# Design review: a nanobody against GrpE

The target was the nucleotide exchange factor GrpE from Chitinophagaceae.

Target sequence: MAPAFYIVNKYPIMPQHLWIKMANLVFELEKKLSTSQPSTGIVRNIDRMKTVLEEAGLLLLNPLGEPYNEARTDLEASITGEATGKLHVLDVIKPIVYTQQEGSRSLLQKGVVIVGNK

Starting nanobody, numbered sequentially along the chain: DVQLVESGGGLVQPGGSLRLSCAASGRISSIYVMGWFRQAPGKEREFIGAIILRLDLPYYALSEKGRFTISRDNSKNTLYLQMNSLRPEDTAVYYCAAGRQAGMSDRGFDYWGQGTLVTVSS

A model of the two together, with the target as the first chain:
């Protein structure tokens, strides 16, 4: 068996909770900027930050607009309005965050969402 | 901005296969994900699947049963949808879409093509 080779540069390995905090900050930044028509330079910087998160093994998913039911284990939902019929994700406070290593995917953070009727 | 043009739609018999293409042009560096949706007459637009461009990583609707495959060419300017074992229920206008965040609903996609009609009928 050959072990996986990891190159640890000049910095210590960052704890998982800090990577998740970074992911949340990048997500929040992009969400706030979507209402302000950011310059292409700012958009490019956001994309570079996403690349860093991906290199750290993180995958972010935005569940905005998706159907919601109690069988979903990847969301932490707050219900708004009358909870009748088909519920959907109306707002996303925190993204779903997975780690992706060696062809497997593990849930690191449930998406924090507001759900309701369309 | 980003322009998306679908092609490859047409008439196909049940059980047949069809490959759709989506050519992307414009400010392509500004998009993170490209994907496919469809809308059958009288129905809501339905997410099929998408690919995160930088990771070359496809993902599909939770209801997807493995008949459809998303891929790209080496230039990475063209997205494909390979549809196999087609059924009359697959008759729809198929849309290519692009956006800045990975997701599974049309609310997360900012750019859309005009659509290409696929008809599955005897």
């Amino acid at each position: 068996m050959a072990p996986a080779f990891y190159i640890v540069n000049k910095y210590p390995i960052m704890p998982q909770h800090l990577w998740i905090k970074m992911a949340n900050l990048v997500f929040e930044l992009e969400k706030k900027l979507s209402t302000s028509q950011p310059s292409t330079g700012i958009v490019r910087n956001i994309d570079r930050m996403k690349t860093v998160l991906e290199e750290a093994g993180l995958l972010l998913l935005n569940p905005l607009g998706e159907p919601y039911n109690e069988a979903r284990t990847d969301l932490e939902a707050s219900i708004t309005g009358e909870a009748t019929g088909k519920l959907h994700v109306l707002d996303v406070i925190k993204p779903i965050v997975y780690t992706q290593q060696e062809g497997s995917r593990s849930l690191l953070q449930k998406g924090v969402v507001i759900v309701g009727n369309k | 901005d980003v322009q998306l043009v679908e092609s490859g739609g047409g008439l196909v018999q049940p059980g047949g296969s069809l490959r759709l293409s989506c050519a992307a042009s414009g400010r392509i560096s500004s998009i993170y994900v490209m994907g496919w949706f469809r809308q059958a007459p009288g129905k809501e637009r339905e997410f099929i699947g998408a690919i995160i461009l930088r990771l070359d990583l496809p993902y599909y609707a939770l209801s997807e049963k493995g008949r459809f495959t998303i891929s790209r060419d080496n230039s990475k300017n063209t997205l494909y949808l390979q549809m196999n074992s087609l059924r009359p229920e697959d008759t729809a206008v198929y849309y290519c879409a692009a956006g800045r965040q990975a997701g599974m609903s049309d609310r997360g996609f900012d750019y859309w093509g005009q659509g290409t009609l696929v008809t599955v009928s005897s």

Every structure and every verdict on binding here came from computation, and none was measured.

## 1. Leu55Val

Leu55, in the binder's CDR2, lay against Glu54 on a target helix. Shortening it to valine was predicted to benefit binding relative to the start, and this candidate became the working design.

Val55 still met target Glu54. Binder Pro58 gained a backbone hydrogen bond to target Arg105, and binder Tyr59 settled against target Leu61, while binder Glu44 lost its salt bridge to target Lys118 and binder Gln101 its packing against target Glu30. The smaller side chain may have let CDR2 sit closer to the target's strands.

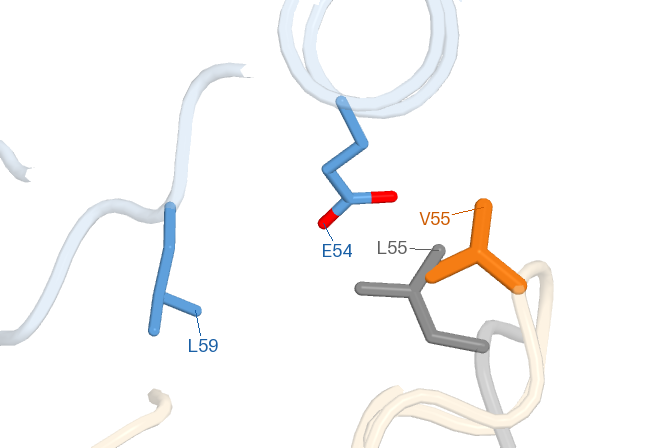
Leu55Val beside target Glu54 and Leu59, with the old side chain in gray, the new one in orange and target residues in blue. Only one of the repeated predictions is pictured each time, with dashes for its possible hydrogen bonds; only those that persist from model to model count as bonds in the text.

## 2. Ser105Arg

Ser105 in CDR3 hydrogen-bonded to the backbone of target Leu64 and rested against target Gly65 and Glu66. With arginine there, the binder was predicted to underperform the working design by a wide margin.

No reliable pose emerged. Serine can bond to a backbone at very close range, and the long arginine probably could not fit the same space, despite the acidic residue nearby.

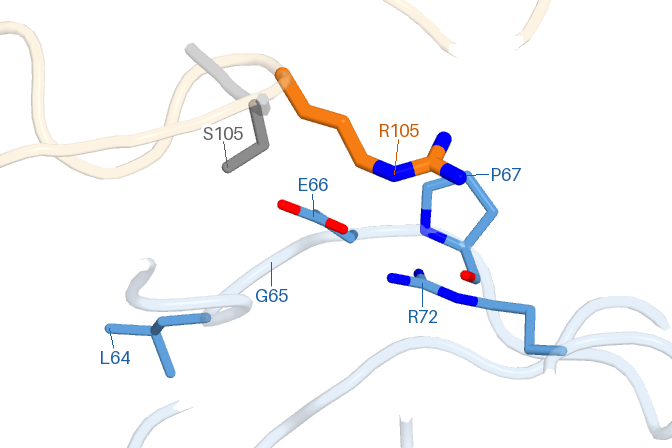
Ser105Arg laid onto the earlier design's pose, with target Leu64, Gly65, Glu66, Pro67 and Arg72.

## 3. Pro58Trp

Pro58 in CDR2 reached target Arg105 through a backbone hydrogen bond. Relative to the working design, tryptophan seemed in the model to strongly disfavor complex formation.

The candidate could not be placed with confidence. Proline restricts the backbone, so its replacement by a bulky, less constrained residue may have changed the shape of the loop.

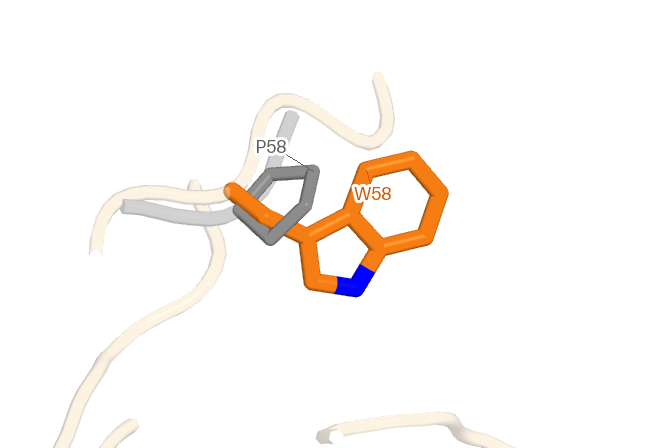
Pro58Trp in the binder, with no target residue near enough to draw.

## 4. Asp56Ser + Asp106Glu

Neither Asp56 in CDR2 nor Asp106 in CDR3 had a lasting contact with the target. The double mutant looked like a better binder in the prediction, and both mutations were carried forward.

The new residues made no lasting contact either, and two hydrogen bonds disappeared: the backbone bond between binder Arg100 and target Lys50, and that between binder Gln101 and target Asn62. The contacts did not explain the gain. Shedding a negative charge could suit a site with several acidic residues, but neither mutation was tested alone.

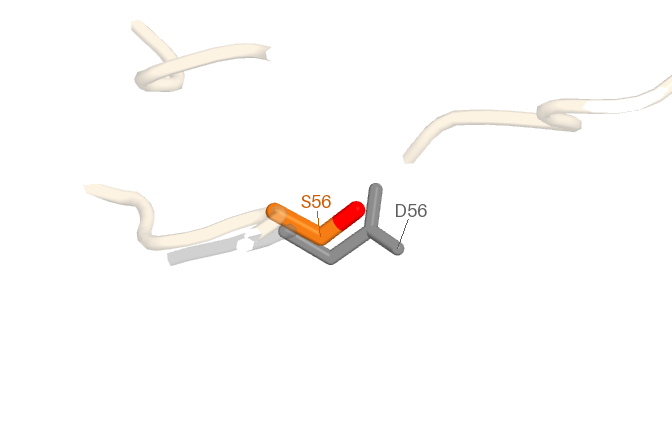
Asp56Ser in the binder, with no target residue within drawing range.

## 5. Ile52Phe + Tyr59Asp

In CDR2, Ile52 leaned on target Glu54, and Tyr59 covered target Leu59 and Leu61. With both mutated, predicted affinity worsened sharply.

The model settled on no trustworthy pose. Aspartate is a poor partner for two leucines, and phenylalanine may have crowded the target helix. Either mutation, or both, could have caused the loss.

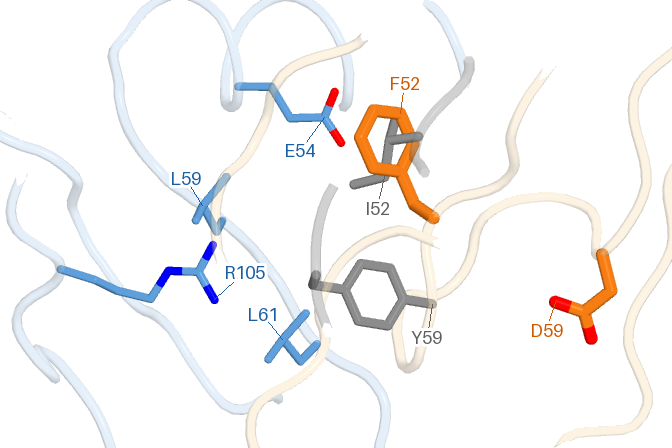
Ile52Phe + Tyr59Asp with target Glu54, Leu59, Leu61 and Arg105.

## 6. Met104Tyr

Met104 in CDR3 lay against target Glu66 and made a backbone hydrogen bond to it. Tyrosine was predicted to be highly detrimental to binding relative to the working design.

Tyr104 kept both interactions and also reached target Leu61, while binder Gln101 regained its hydrogen bond to target Asn62. These contacts did not account for the loss. A rigid ring may have been harder to accommodate than the flexible methionine.

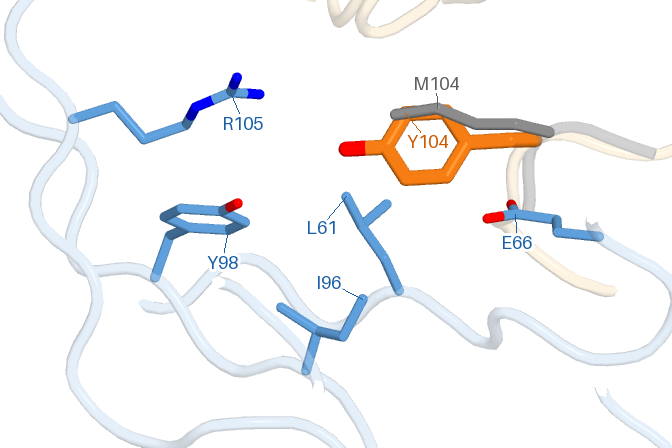
Met104Tyr with target Leu61, Glu66, Ile96, Tyr98 and Arg105.

## 7. Arg54His

Arg54 in CDR2 hydrogen-bonded to Thr51 on the target helix. The histidine candidate was predicted to perform about like the working design, which kept its arginine.

His54 only grazed target Thr51. Giving up both the hydrogen bond and most of the positive charge made little difference, which suggested that this position contributed little.

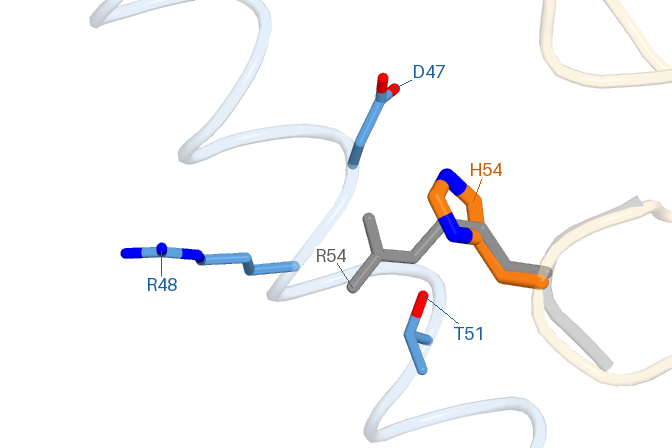
Arg54His with target Asp47, Arg48 and Thr51.

## 8. Tyr32Ala

Tyr32 in CDR1 rested on target Lys50 and hydrogen-bonded to target Glu54. Cutting it back to alanine appeared to make the modelled complex far less favorable than that of the working design.

Ala32 had no stable contact with the target. In CDR3, Ser105 lost its hydrogen bond to the backbone of target Leu64, although Gln101 gained one to target Asn62. The tyrosine probably anchored the binder on the helix, with its ring along the lysine and its hydroxyl on the glutamate.

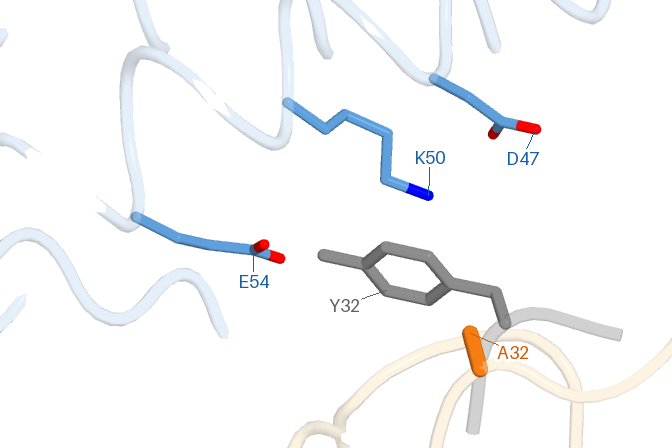
Tyr32Ala with target Asp47, Lys50 and Glu54.

## 9. Tyr32Trp

The same binder tyrosine, with its contacts to target Lys50 and Glu54, was next replaced by tryptophan. This variant looked like a much worse binder than the working design in the prediction.

Trp32 nevertheless touched target Asp47, Lys50 and Glu54 and still hydrogen-bonded to Glu54. Binder Ile52 gained contact with target Leu59, binder Arg100 a backbone hydrogen bond to target Lys50, and binder Gln101 a hydrogen bond to target Glu30. The contacts left the result unexplained. Taken with the alanine candidate, it suggested a need for tyrosine's particular size and hydroxyl geometry.

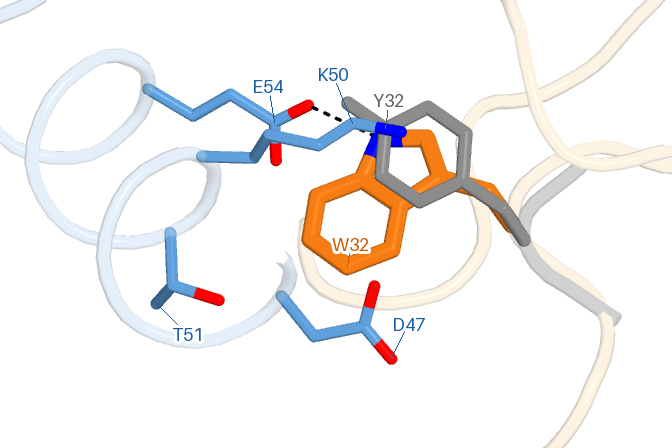
Tyr32Trp with target Asp47, Lys50, Thr51 and Glu54.

## 10. Gly103Tyr

Gly103 in CDR3 only brushed target Asn62 and Glu66. With tyrosine in its place, computed affinity worsened.

Tyr103 hydrogen-bonded to target Asn62 and lay against both it and Leu64. Binder Ile52, Arg100 and Gln101 also added contacts, to target Leu59, Lys50 and Glu30 respectively, but neighboring binder Met104 lost its backbone hydrogen bond to target Glu66. Making room for a side chain may have distorted a turn that depended on glycine.

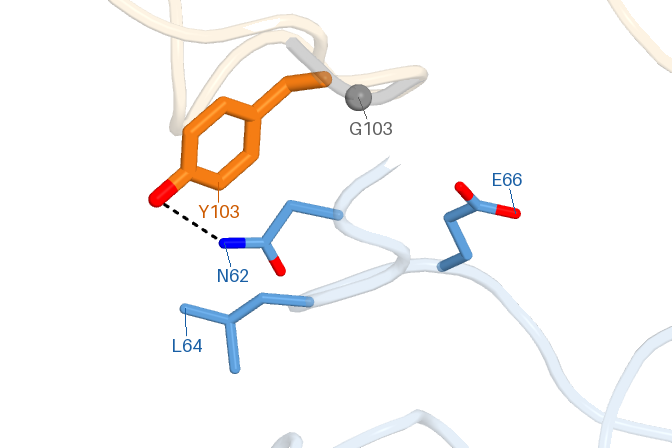
Gly103Tyr with target Asn62, Leu64 and Glu66.

## 11. Leu57Phe

Leu57 in CDR2 sat against target Leu59 and Gln100, both on strands. Relative to the working design, phenylalanine was predicted to be very harmful to binding.

Phe57 kept the contact with target Gln100 but not that with Leu59. Binder Arg100 moved away from the like charge of target Lys50, evidently without compensating. The flat ring probably fitted the target leucine less well than a branched aliphatic side chain did.

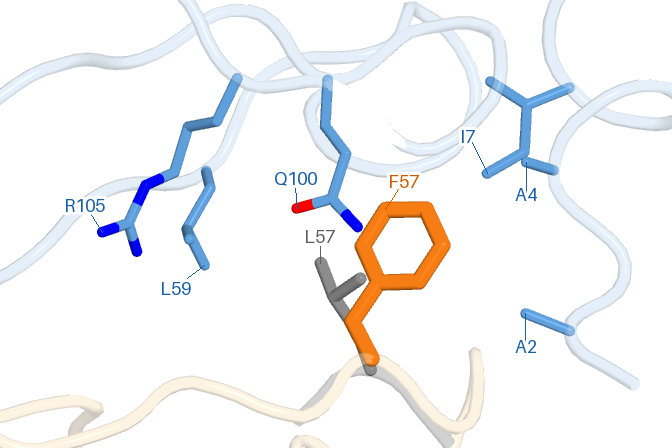
Leu57Phe with nearby target residues, including Leu59, Gln100 and Arg105.

## 12. Val33Asn

Val33 in CDR1 had no persistent contact with the target. With asparagine there, the binder fell far short of the working design in predicted binding.

Asn33 made no lasting contact either. Binder Gln101 stopped packing against target Asn62, and binder Arg100 drew away from target Lys50, but neither change readily explained so large a loss. The valine may have supported the binding loops from within the nanobody, a role poorly suited to a polar amide.

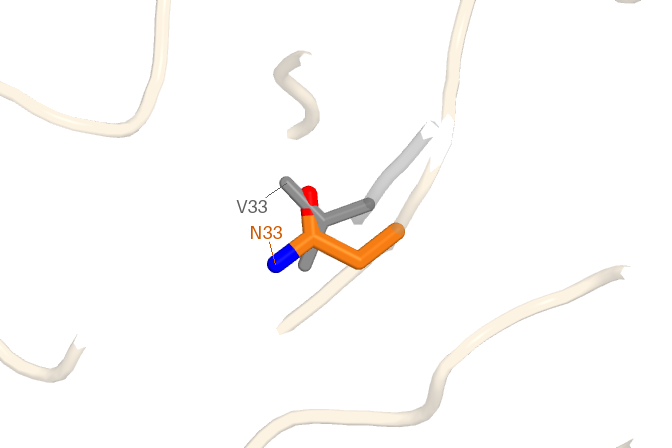
Val33Asn in the binder, with no target residue close enough to show.

## 13. Ala102Leu + Arg107Phe

In CDR3, Ala102 shared a backbone-to-backbone hydrogen bond with target Asn62, and Arg107 lay on target Leu64. Together the mutations seemed to strongly disfavor the modelled complex relative to the working design.

The pose shifted. Leu102 now met target Leu59 and Leu61 without the backbone bond, and Phe107 met target Glu66 and Pro67. Binder Val55 and Leu57 lost their contacts, while binder Pro58 engaged target Gln100 and binder Tyr60 and Leu62 engaged target Arg105. The new hydrophobic groups may have pulled the binder out of register, though their separate effects were unknown.

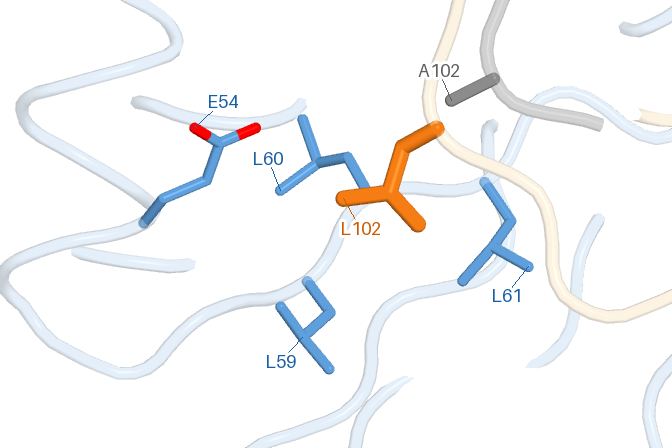
Ala102Leu with target Glu54, Leu59, Leu60 and Leu61.

## 14. Tyr59Arg + Arg100His

Binder Tyr59 covered target Leu59 and Leu61, while Arg100 in CDR3 formed salt bridges with target Glu30 and Asp47, close to the like charge of target Lys50. After both mutations, predicted affinity dropped steeply.

No dependable pose was found. The pair put a charge against the leucines and probably broke the salt bridges, since histidine is shorter than arginine and mostly neutral. The loss could not be assigned to either mutation alone.

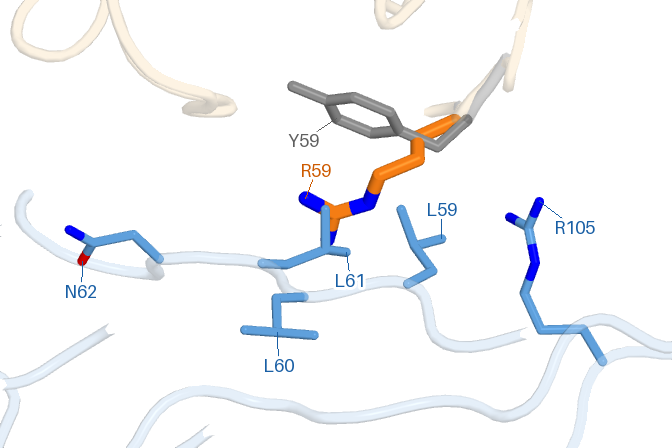
Tyr59Arg laid onto the earlier design's pose, with target Leu59, Leu60, Leu61, Asn62 and Arg105.

## 15. Val33Asn + Val55Ile

Binder Val33 had no regular partner on the target, and binder Val55 touched target Glu54. The combination was predicted to be severely detrimental to binding relative to the working design.

Its placement on the target was uncertain. Val33Asn had already caused a large loss by itself and probably sufficed here, so the candidate said little about isoleucine at position 55.

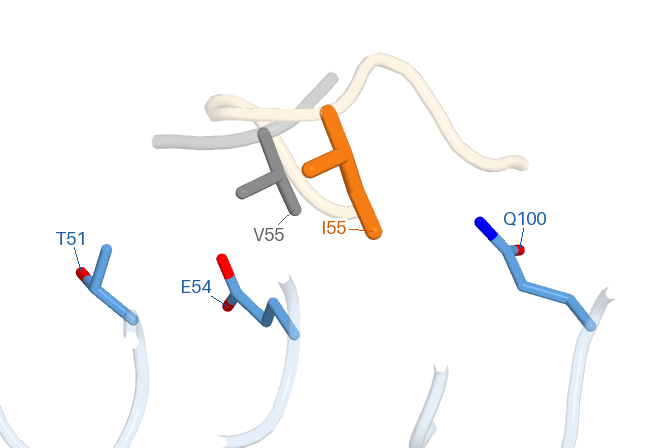
Val55Ile with target Thr51, Glu54 and Gln100.

## 16. Gly108Leu

Gly108 in CDR3 made no sustained contact with the target. The leucine candidate was predicted to outperform the working design and replaced it.

Leu108 packed against target Asn62 and Leu64. Binder Tyr32 reached target Asp47, binder Arg100 recovered its backbone hydrogen bond to target Lys50, and binder Gln101 traded packing on target Asn62 for a hydrogen bond. Binder Ser105 lost contact with target Glu66. The leucine probably filled vacant space beside the target loop and gave target Leu64 a hydrophobic partner.

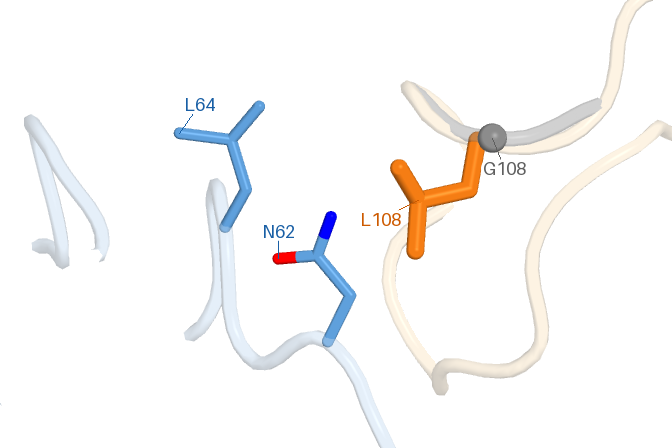
Gly108Leu with target Asn62 and Leu64.

## 17. Gly103Lys

In the new working design, binder Gly103 lightly touched target Leu61 and Asn62. The lysine variant looked like a far worse binder in the prediction.

It yielded no credible pose. Since tyrosine had also been unfavorable, the position probably needed glycine's small size or backbone freedom.

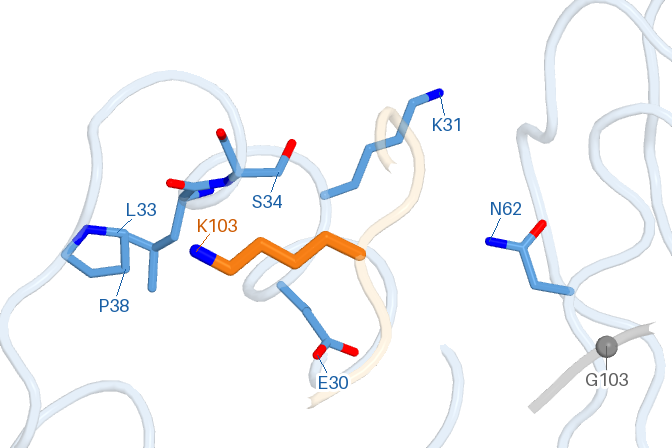
Gly103Lys laid onto the earlier design's pose, with target residues including Glu30, Lys31, Ser34 and Asn62.

## The final design

The best design overall was candidate 16, carrying Leu55Val + Asp56Ser + Asp106Glu + Gly108Leu. It was predicted to bind far better than the start, and its interface was modelled with confidence.

Final sequence: DVQLVESGGGLVQPGGSLRLSCAASGRISSIYVMGWFRQAPGKEREFIGAIILRVSLPYYALSEKGRFTISRDNSKNTLYLQMNSLRPEDTAVYYCAAGRQAGMSERLFDYWGQGTLVTVSS

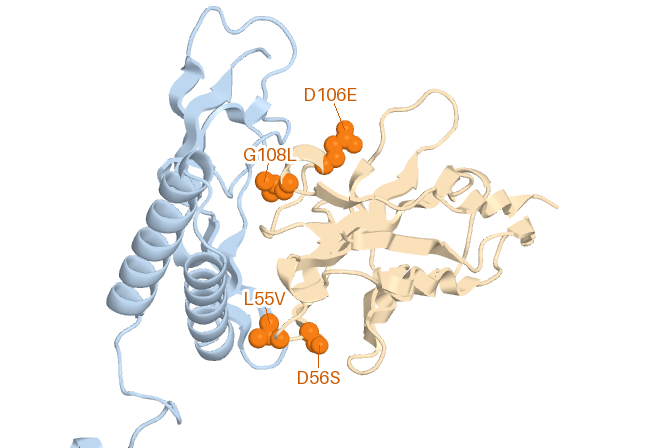
The whole final complex, with the target in pale blue, the binder in pale orange and side chains that differ from the start as orange spheres.

## What this target wants from a binder

On the target's helices, the predictions favored binder Tyr32 against target Asp47, Lys50 and Glu54, where neither alanine nor tryptophan could substitute. Binder Ile52 and Val55 also met target Glu54, with valine preferred to leucine at 55. Binder Arg100 bridged target Glu30 and Asp47, although it and Ile52 were mutated only in pairs. Binder position 54 tolerated histidine.

Along the target's strands, they favored leucine at binder position 57, proline at 58 and tyrosine at 59, the last over target Leu61. Both candidates with a charge at 59 fared badly, though each carried a second mutation.

At the target loop from Asn62 to Glu66, they favored a close-fitting CDR3, with backbone hydrogen bonds from Ala102 and Met104, a hydrogen bond from Gln101, glycine at 103 and a small serine at 105. Binder Arg107 and Leu108 covered target Leu64.

The predictions argued against larger side chains at binder positions 103 to 105 and against asparagine in place of Val33. Extra contacts were a poor guide, since aromatic replacements at 32, 103 and 104 all added some and still lowered predicted binding. Added hydrophobic bulk was favored at 108, where leucine extended the interface and left the backbone hydrogen bonds of Ala102 and Met104 in place.